The starting design is a 73-residue helical minibinder that lays its second helix across a sheet of the target, the immunity protein Imm1 from Anaerolineae, while its first helix meets one edge. All the structures and effects on binding described here come from computational prediction, with no laboratory measurement behind them.

Target sequence: MLVLATWPPMAIITEPSKEHIKAAIHALDNETHLGLSLFQADEKSEREERIVVMGGERVYAAYWPTSAEEPSFYLRDNSADTLAQVLINYGDQGELAYPAQETVEQEIALEEILYFMRHRRISAYGAWVPYETT

Starting design: MEEEEEIRRMRRFLLALKSIVRILLPFLDELSEDGVDPEEIKKVKDILYKIRNKIDFMEPYLFQKERQARRAR

Predicted complex (target, then binder):
Amino acid sequence: MLVLATWPPMAIITEPSKEHIKAAIHALDNETHLGLSLFQADEKSEREERIVVMGGERVYAAYWPTSAEEPSFYLRDNSADTLAQVLINYGDQGELAYPAQETVEQEIALEEILYFMRHRRISAYGAWVPYETT
Amino acid sequence: MEEEEEIRRMRRFLLALKSIVRILLPFLDELSEDGVDPEEIKKVKDILYKIRNKIDFMEPYLFQKERQARRAR
């Protein structure tokens, strides 16, 4: 069962439609609508992988697997200015500056979330890049 | 160094909280089968999903903070 969660305001939608996903992505403004996550909830298994998207016109998007021993991935845009940064608002936690190349336009994140919805995995052909291990 | 360790402690704490949420969700299904009001079950599930959601947004924040602290060293 897939669950869409938004923040803020906090909303939970079980079995979201494609239109729910589009609306949530397009609402992100890095100010009053900060982020969303889409996760596979399965009460009988420990498989709780998720995609998290945060930001505004440009977004940080990451895939978090169920196991901490498997890599997490983020969407990368190699065409972005290597010296530019994007501030991502984490609400009460404050803002973090991300390299612009570690953010993407909303439409790229939308395409990848819809792929995850359909296939229950991230795309091998998408712009997903593994995070470096320590 | 001390900032990295504090971030790691917070990440471990968040993982423990997520594990608790994971255990409670199927327990709520057992209560539903025992005849507990489905609307009350839904209310508690909504709370658990809100907690999970908070964890889901804090993990990337803490992860990025840890990356930045390592790079500043």

In the middle of the interface, binder Phe57 rests on target Trp7, Gly35, Leu36, Val52 and Met54, and binder Tyr61 lies against target Tyr90, Gln93 and Leu96. Charge pairs flank them: binder Arg52 with target Glu48, binder Asp56 and Glu59 with target Arg50, and binder Arg67 with target Glu102. Each mutant is compared with the parent sequence, meaning the best design up to that point.

Here is how F63I comes out: it is predicted to bind about as well as the parent sequence. Binder Phe63, on the second helix, lies against target Trp64 and Tyr131, and isoleucine reaches both. The aromatic ring appears dispensable, but the parent sequence stays as it is.

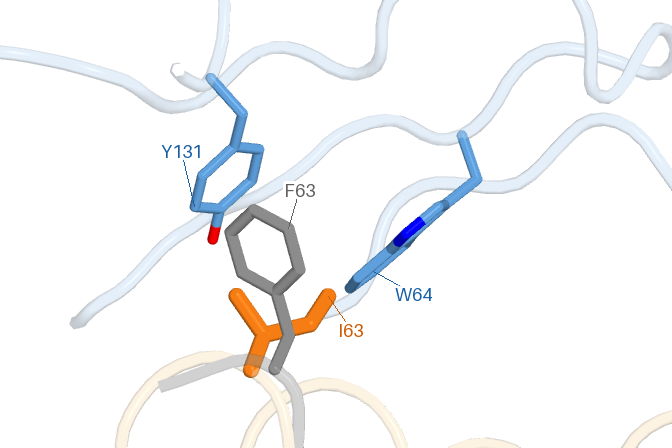
F63I beside target Trp64 and Tyr131, with the old side chain in gray, the new one in orange and the target's residues in blue. Dashes in these pictures mark polar contacts in a single prediction; the description keeps to bonds found in a majority of the models.

The E59S and F63A mutant, set against the parent sequence, is an equivalent binder in the prediction. Serine gives up binder Glu59's salt bridge to target Arg50. Alanine loses the packing on target Trp64 and Tyr131, though its backbone hydrogen-bonds to Tyr131. The substitutions could each be harmless or could cancel out, and neither is kept.

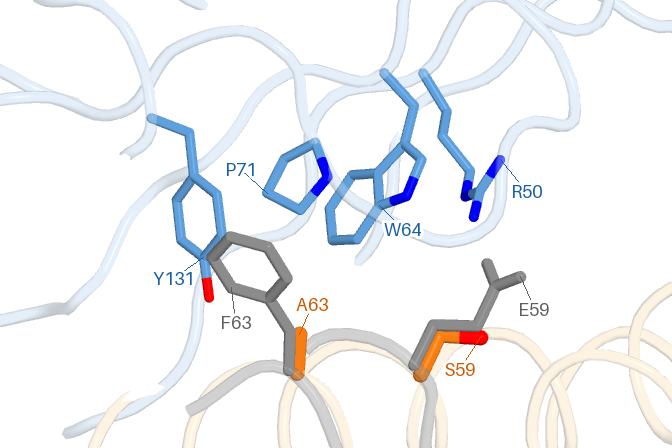
E59S and F63A with target Arg50, Trp64, Pro71 and Tyr131.

For L25M, the computed outcome is flat. Neither leucine nor methionine at this first-helix position makes a lasting contact with the target, so exchanging one hydrophobic side chain for another has little to act on. Leucine stays.

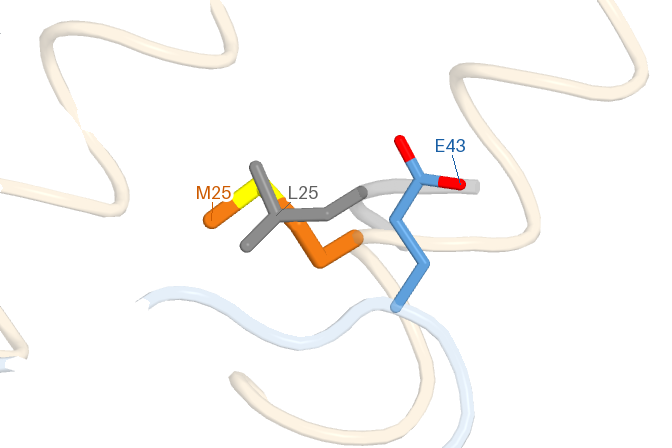
L25M near target Glu43.

Changing the binder by P26N leaves predicted binding about the same. Proline and asparagine both just graze target Glu43 from the first helix. Elsewhere, binder Asp29 reaches that glutamate and binder Arg52 loses its salt bridge to target Glu48, with no clear net effect. Proline is retained.

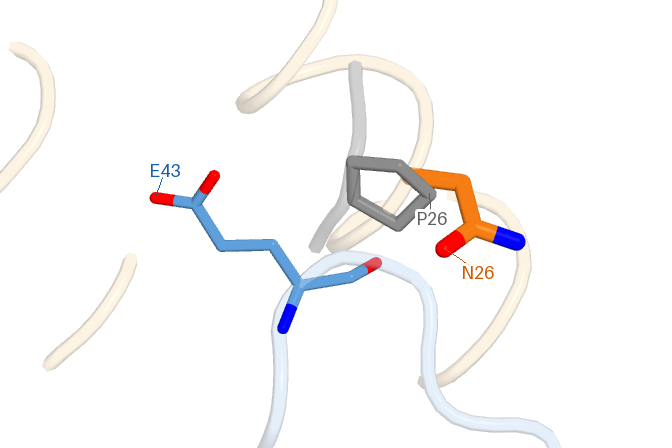
P26N near target Glu43.

With D56H, the prediction is that the mutant binds better. Binder Asp56, midway along the second helix, pairs with target Arg50. Histidine gives up that salt bridge but still lies against Arg50, adds packing on target Ser37, Phe39 and Glu48, and hydrogen-bonds to Ser37 and Glu48. A ring with polar nitrogens plausibly suits this partly aromatic, partly polar patch, and removing an acid near Glu48 may help too. This becomes the parent sequence.

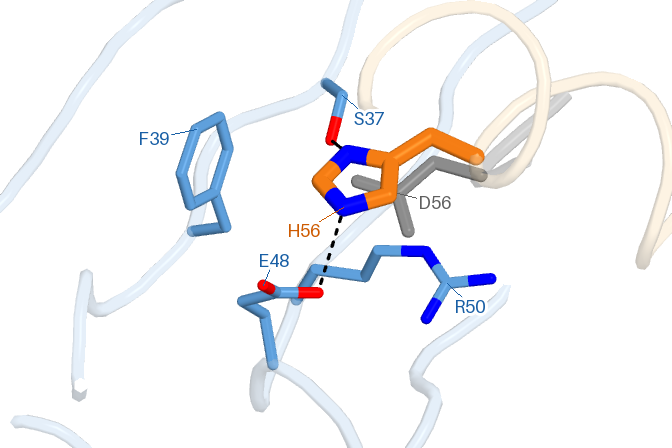
D56H among target Ser37, Phe39, Glu48 and Arg50.

The R67E mutant, measured against the new parent sequence only by computation, is a far weaker binder. Binder Arg67, toward the end of the second helix, forms salt bridges with target Glu102 and Glu132 and lies along Tyr131. Glutamate holds none of these, and binder Arg71 also loses target Glu132. An acid is probably repelled from this acidic corner, and arginine stays.

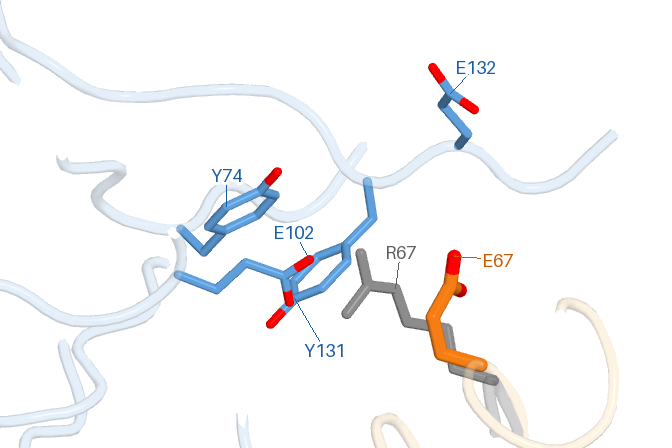
R67E with target Tyr74, Glu102, Tyr131 and Glu132.

For E59G together with R67Q, the computed outcome is negative. Glycine loses binder Glu59's salt bridges to target Arg47 and Arg50, and is a poor helix former besides. Glutamine only brushes target Glu132, leaving the charge pairs of binder Arg67 unmade. The previous mutant casts suspicion on position 67, but either substitution could contribute, and both are dropped.

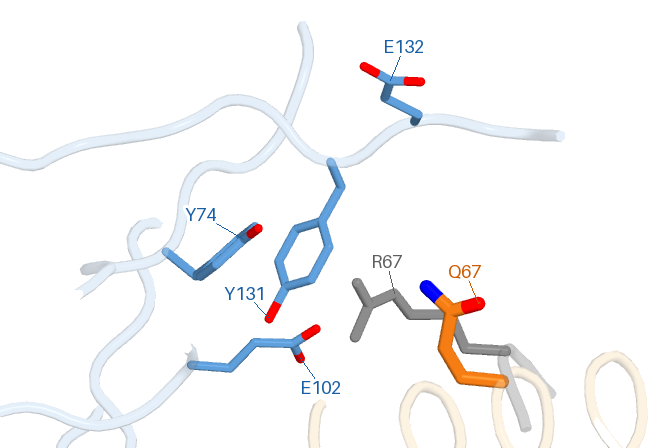
R67Q, one of the two substitutions, with target Tyr74, Glu102, Tyr131 and Glu132.

Introducing F63P brings a decline in predicted binding. Proline keeps contact with target Tyr131 but loses Trp64, and further along the helix binder Arg67 and Arg71 each give up a salt bridge. Since smaller side chains have been tolerated here, the likelier problem is the backbone: proline lacks the amide hydrogen a helix needs. It is not kept.

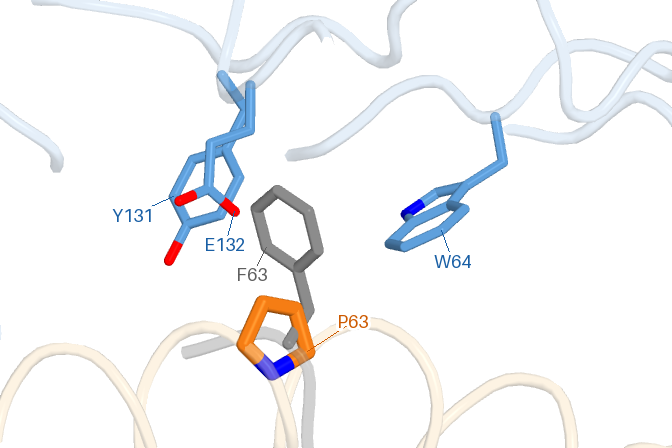
F63P with target Trp64, Tyr131 and Glu132.

The story with M58L and E59R is that the mutant is expected to bind worse. Leucine settles against target Gln93, which binder Met58 hardly reaches. Arginine, however, forfeits binder Glu59's salt bridges and brings positive charge toward target Arg47 and Arg50. That mismatch is a plausible cause, though the substitutions are not tested separately. Neither goes forward.

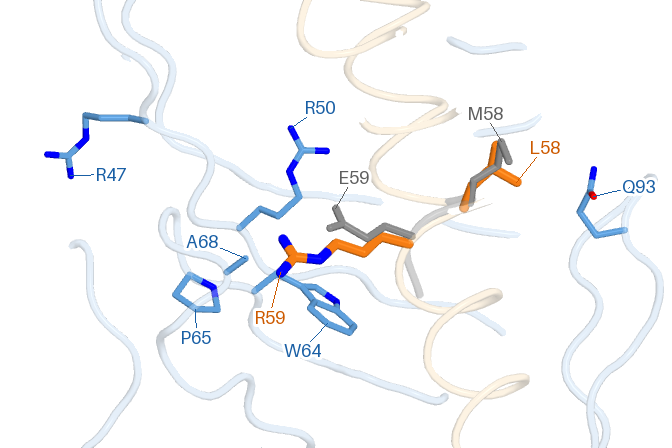
M58L and E59R with target Arg47, Arg50, Trp64, Pro65, Ala68 and Gln93.

The K50R mutant, compared with the parent sequence, is predicted to be an equivalent binder. Lysine and arginine at this second-helix position both lie against target Met10, presumably through the hydrocarbon stretch they share. Lysine stays.

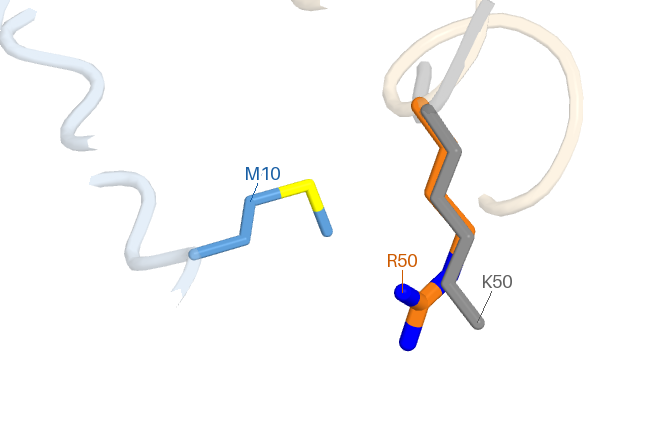
K50R beside target Met10.

For R52E, the computed outcome is strongly negative. In the parent sequence, binder Arg52 lies across target Phe39 and Glu48 from the second helix. Glutamate loses that packing and puts a like charge beside Glu48. Binder Lys18 and Arg22 now pair with Glu48, but evidently do not make up for the likely repulsion. Arginine is retained.

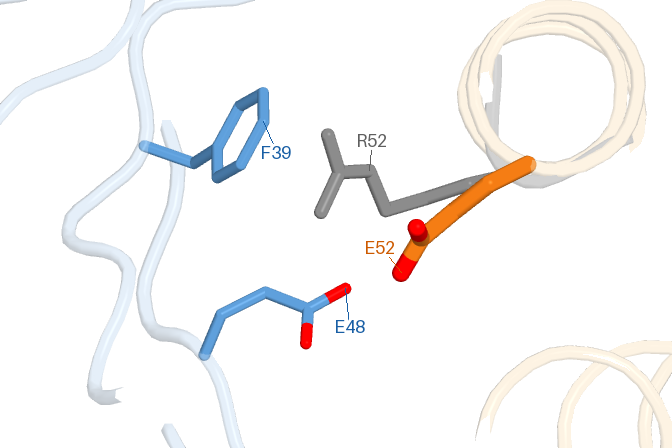
R52E with target Phe39 and Glu48.

Substituting P60R produces a decline in modelled binding. Binder Pro60, within the second helix, nestles against target Val52, Tyr60 and Trp64. Arginine loses Tyr60, and binder His56 slips off target Ser37. A long, positive side chain may fit poorly here and disturb the neighbouring contacts, so proline stays.

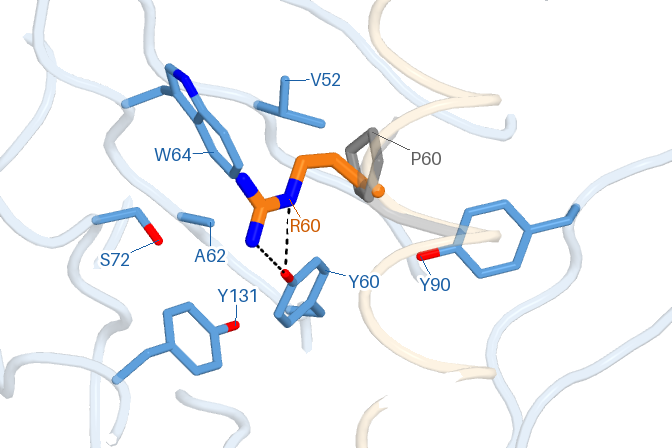
P60R among target Val52, Tyr60, Ala62, Trp64, Ser72, Tyr90 and Tyr131.

As for P60E, it is predicted to bind about the same. Glutamate loses target Val52 but lies against Tyr60 and Trp64 and hydrogen-bonds to both. The site therefore accepts a charged residue, perhaps when it can satisfy the polar groups on those rings. The parent sequence is unchanged.

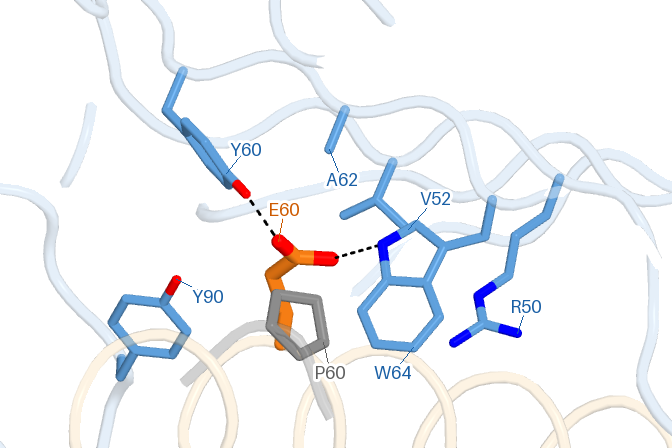
P60E among target Arg50, Val52, Tyr60, Ala62, Trp64 and Tyr90.

The N53A and F63I mutant, set against the parent sequence, is a stronger binder in the prediction. Alanine keeps binder Asn53's contact with target Met10, and isoleucine keeps those with target Trp64 and Tyr131. Binder Lys45 also gains a salt bridge to target Glu43. The unchanged local contacts do not explain the gain. Alanine favors a helix more than asparagine does, and F63I alone was neutral in an earlier background, but N53A is never tested alone. Both substitutions enter the parent sequence.

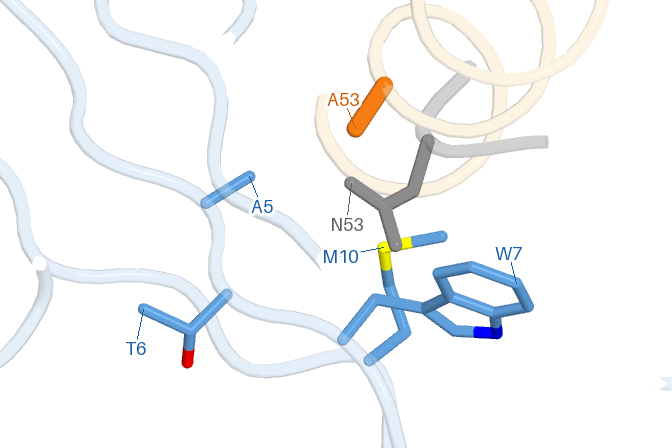
N53A, one of the two substitutions, with target Ala5, Thr6, Trp7 and Met10.

For E59Y, the computed outcome is flat. Tyrosine trades binder Glu59's salt bridge to target Arg50 for packing on target Trp64. The aromatic contact may roughly repay the lost charge pair, and glutamate stays.

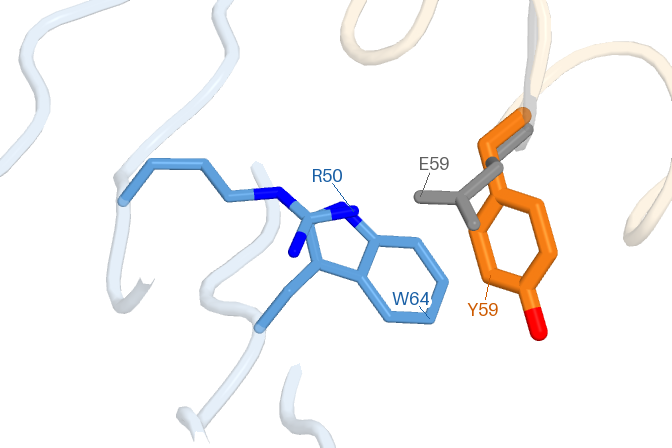
E59Y with target Arg50 and Trp64.

Making D46P and K50R together brings no real change in predicted binding. Binder position 46 only skims target Ile12, whether aspartate or proline. Binder Arg50 keeps the lysine's packing on target Met10 and Ile12 and adds a hydrogen bond to the Met10 backbone, without evident benefit. Neither substitution is kept.

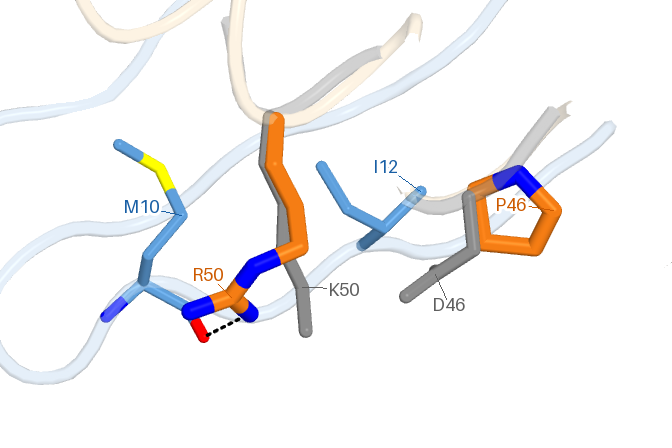
D46P and K50R with target Met10 and Ile12.

Here is the result for I63A: it is predicted to bind better. Alanine gives up target Trp64 but stays against Tyr131 and hydrogen-bonds to it through the backbone. Binder Glu59 now reaches target Trp64, and binder Gln64 bonds to the backbone of target Ala97. A small, helix-friendly residue may let the helix settle closer. Alanine here gave no gain earlier, but that mutant also carried E59S and lacked His56 and Ala53, so context may matter. This becomes the parent sequence.

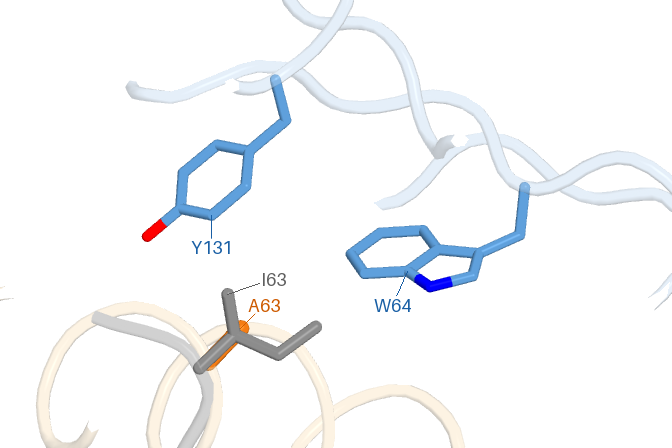
I63A with target Trp64 and Tyr131.

The R52N mutant, beside this parent sequence, is a weaker binder by prediction. Binder Arg52 here forms a salt bridge with target Glu48 and a hydrogen bond to the backbone of Asp42. Asparagine touches target Phe39 and hydrogen-bonds to Glu48, but is neutral and no longer reaches Asp42. Together with R52E, this suggests that length and positive charge are useful here. Arginine stays.

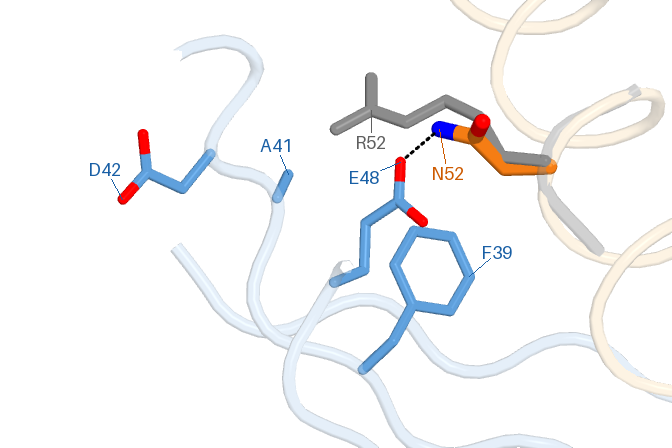
R52N with target Phe39, Ala41, Asp42 and Glu48.

For E59L, the computed outcome is flat. Leucine keeps the packing on target Trp64 and loses the salt bridge to target Arg50, while binder Lys18 picks up one with target Glu48. As with tyrosine, the charge pair at position 59 seems replaceable. The substitution is not adopted.

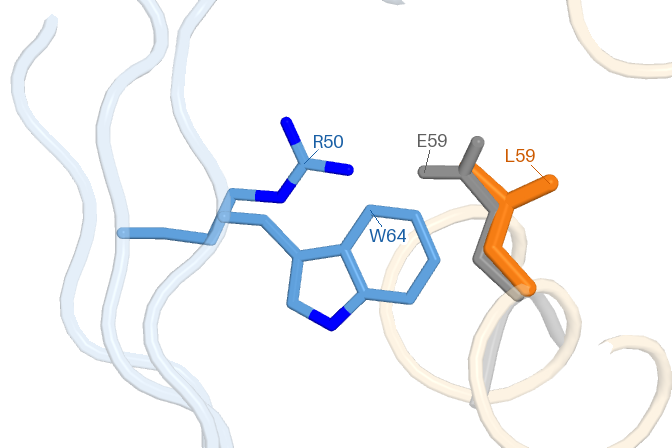
E59L with target Arg50 and Trp64.

The best design overall carries N53A, D56H and F63A, the last reached by way of isoleucine. It is predicted to bind far better than the starting design, and its interface is modelled with confidence.

Final design: MEEEEEIRRMRRFLLALKSIVRILLPFLDELSEDGVDPEEIKKVKDILYKIRAKIHFMEPYLAQKERQARRAR

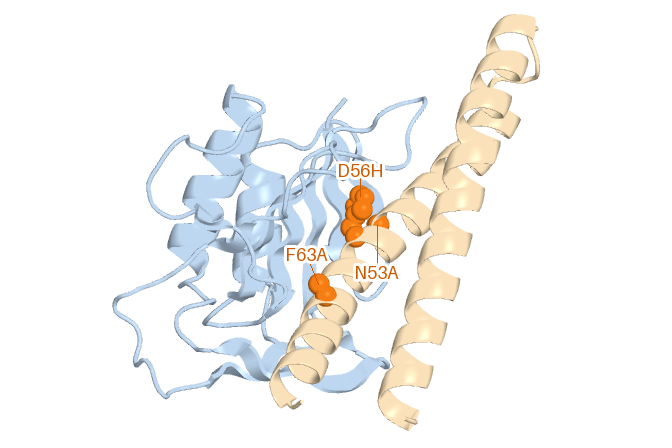
The final complex, with the target in pale blue, the binder in pale orange and the side chains that differ from the start as orange spheres.

The predictions favor a helix laid across this target's sheet, with binder Tyr49, Phe57 and Tyr61 supplying broad aromatic packing, although those positions were never varied. At binder position 56 they favor histidine, which both packs and hydrogen-bonds around target Ser37, Phe39 and Glu48. They favor arginine at binder position 52, facing target Glu48, and at 67, facing target Glu102 and Tyr131. Alanine is preferred at binder position 63, at least in the final background, and is compatible with target Met10 at position 53.

There is more freedom elsewhere on the binder: position 59 takes glutamate, tyrosine or leucine, position 60 proline or glutamate, and position 50 lysine or arginine. The predictions argue most strongly against acids at 52 and 67. They also disfavor asparagine at 52, proline at 63 and arginine at 60, and, on the weaker evidence of paired substitutions, glycine or arginine at 59 and glutamine at 67.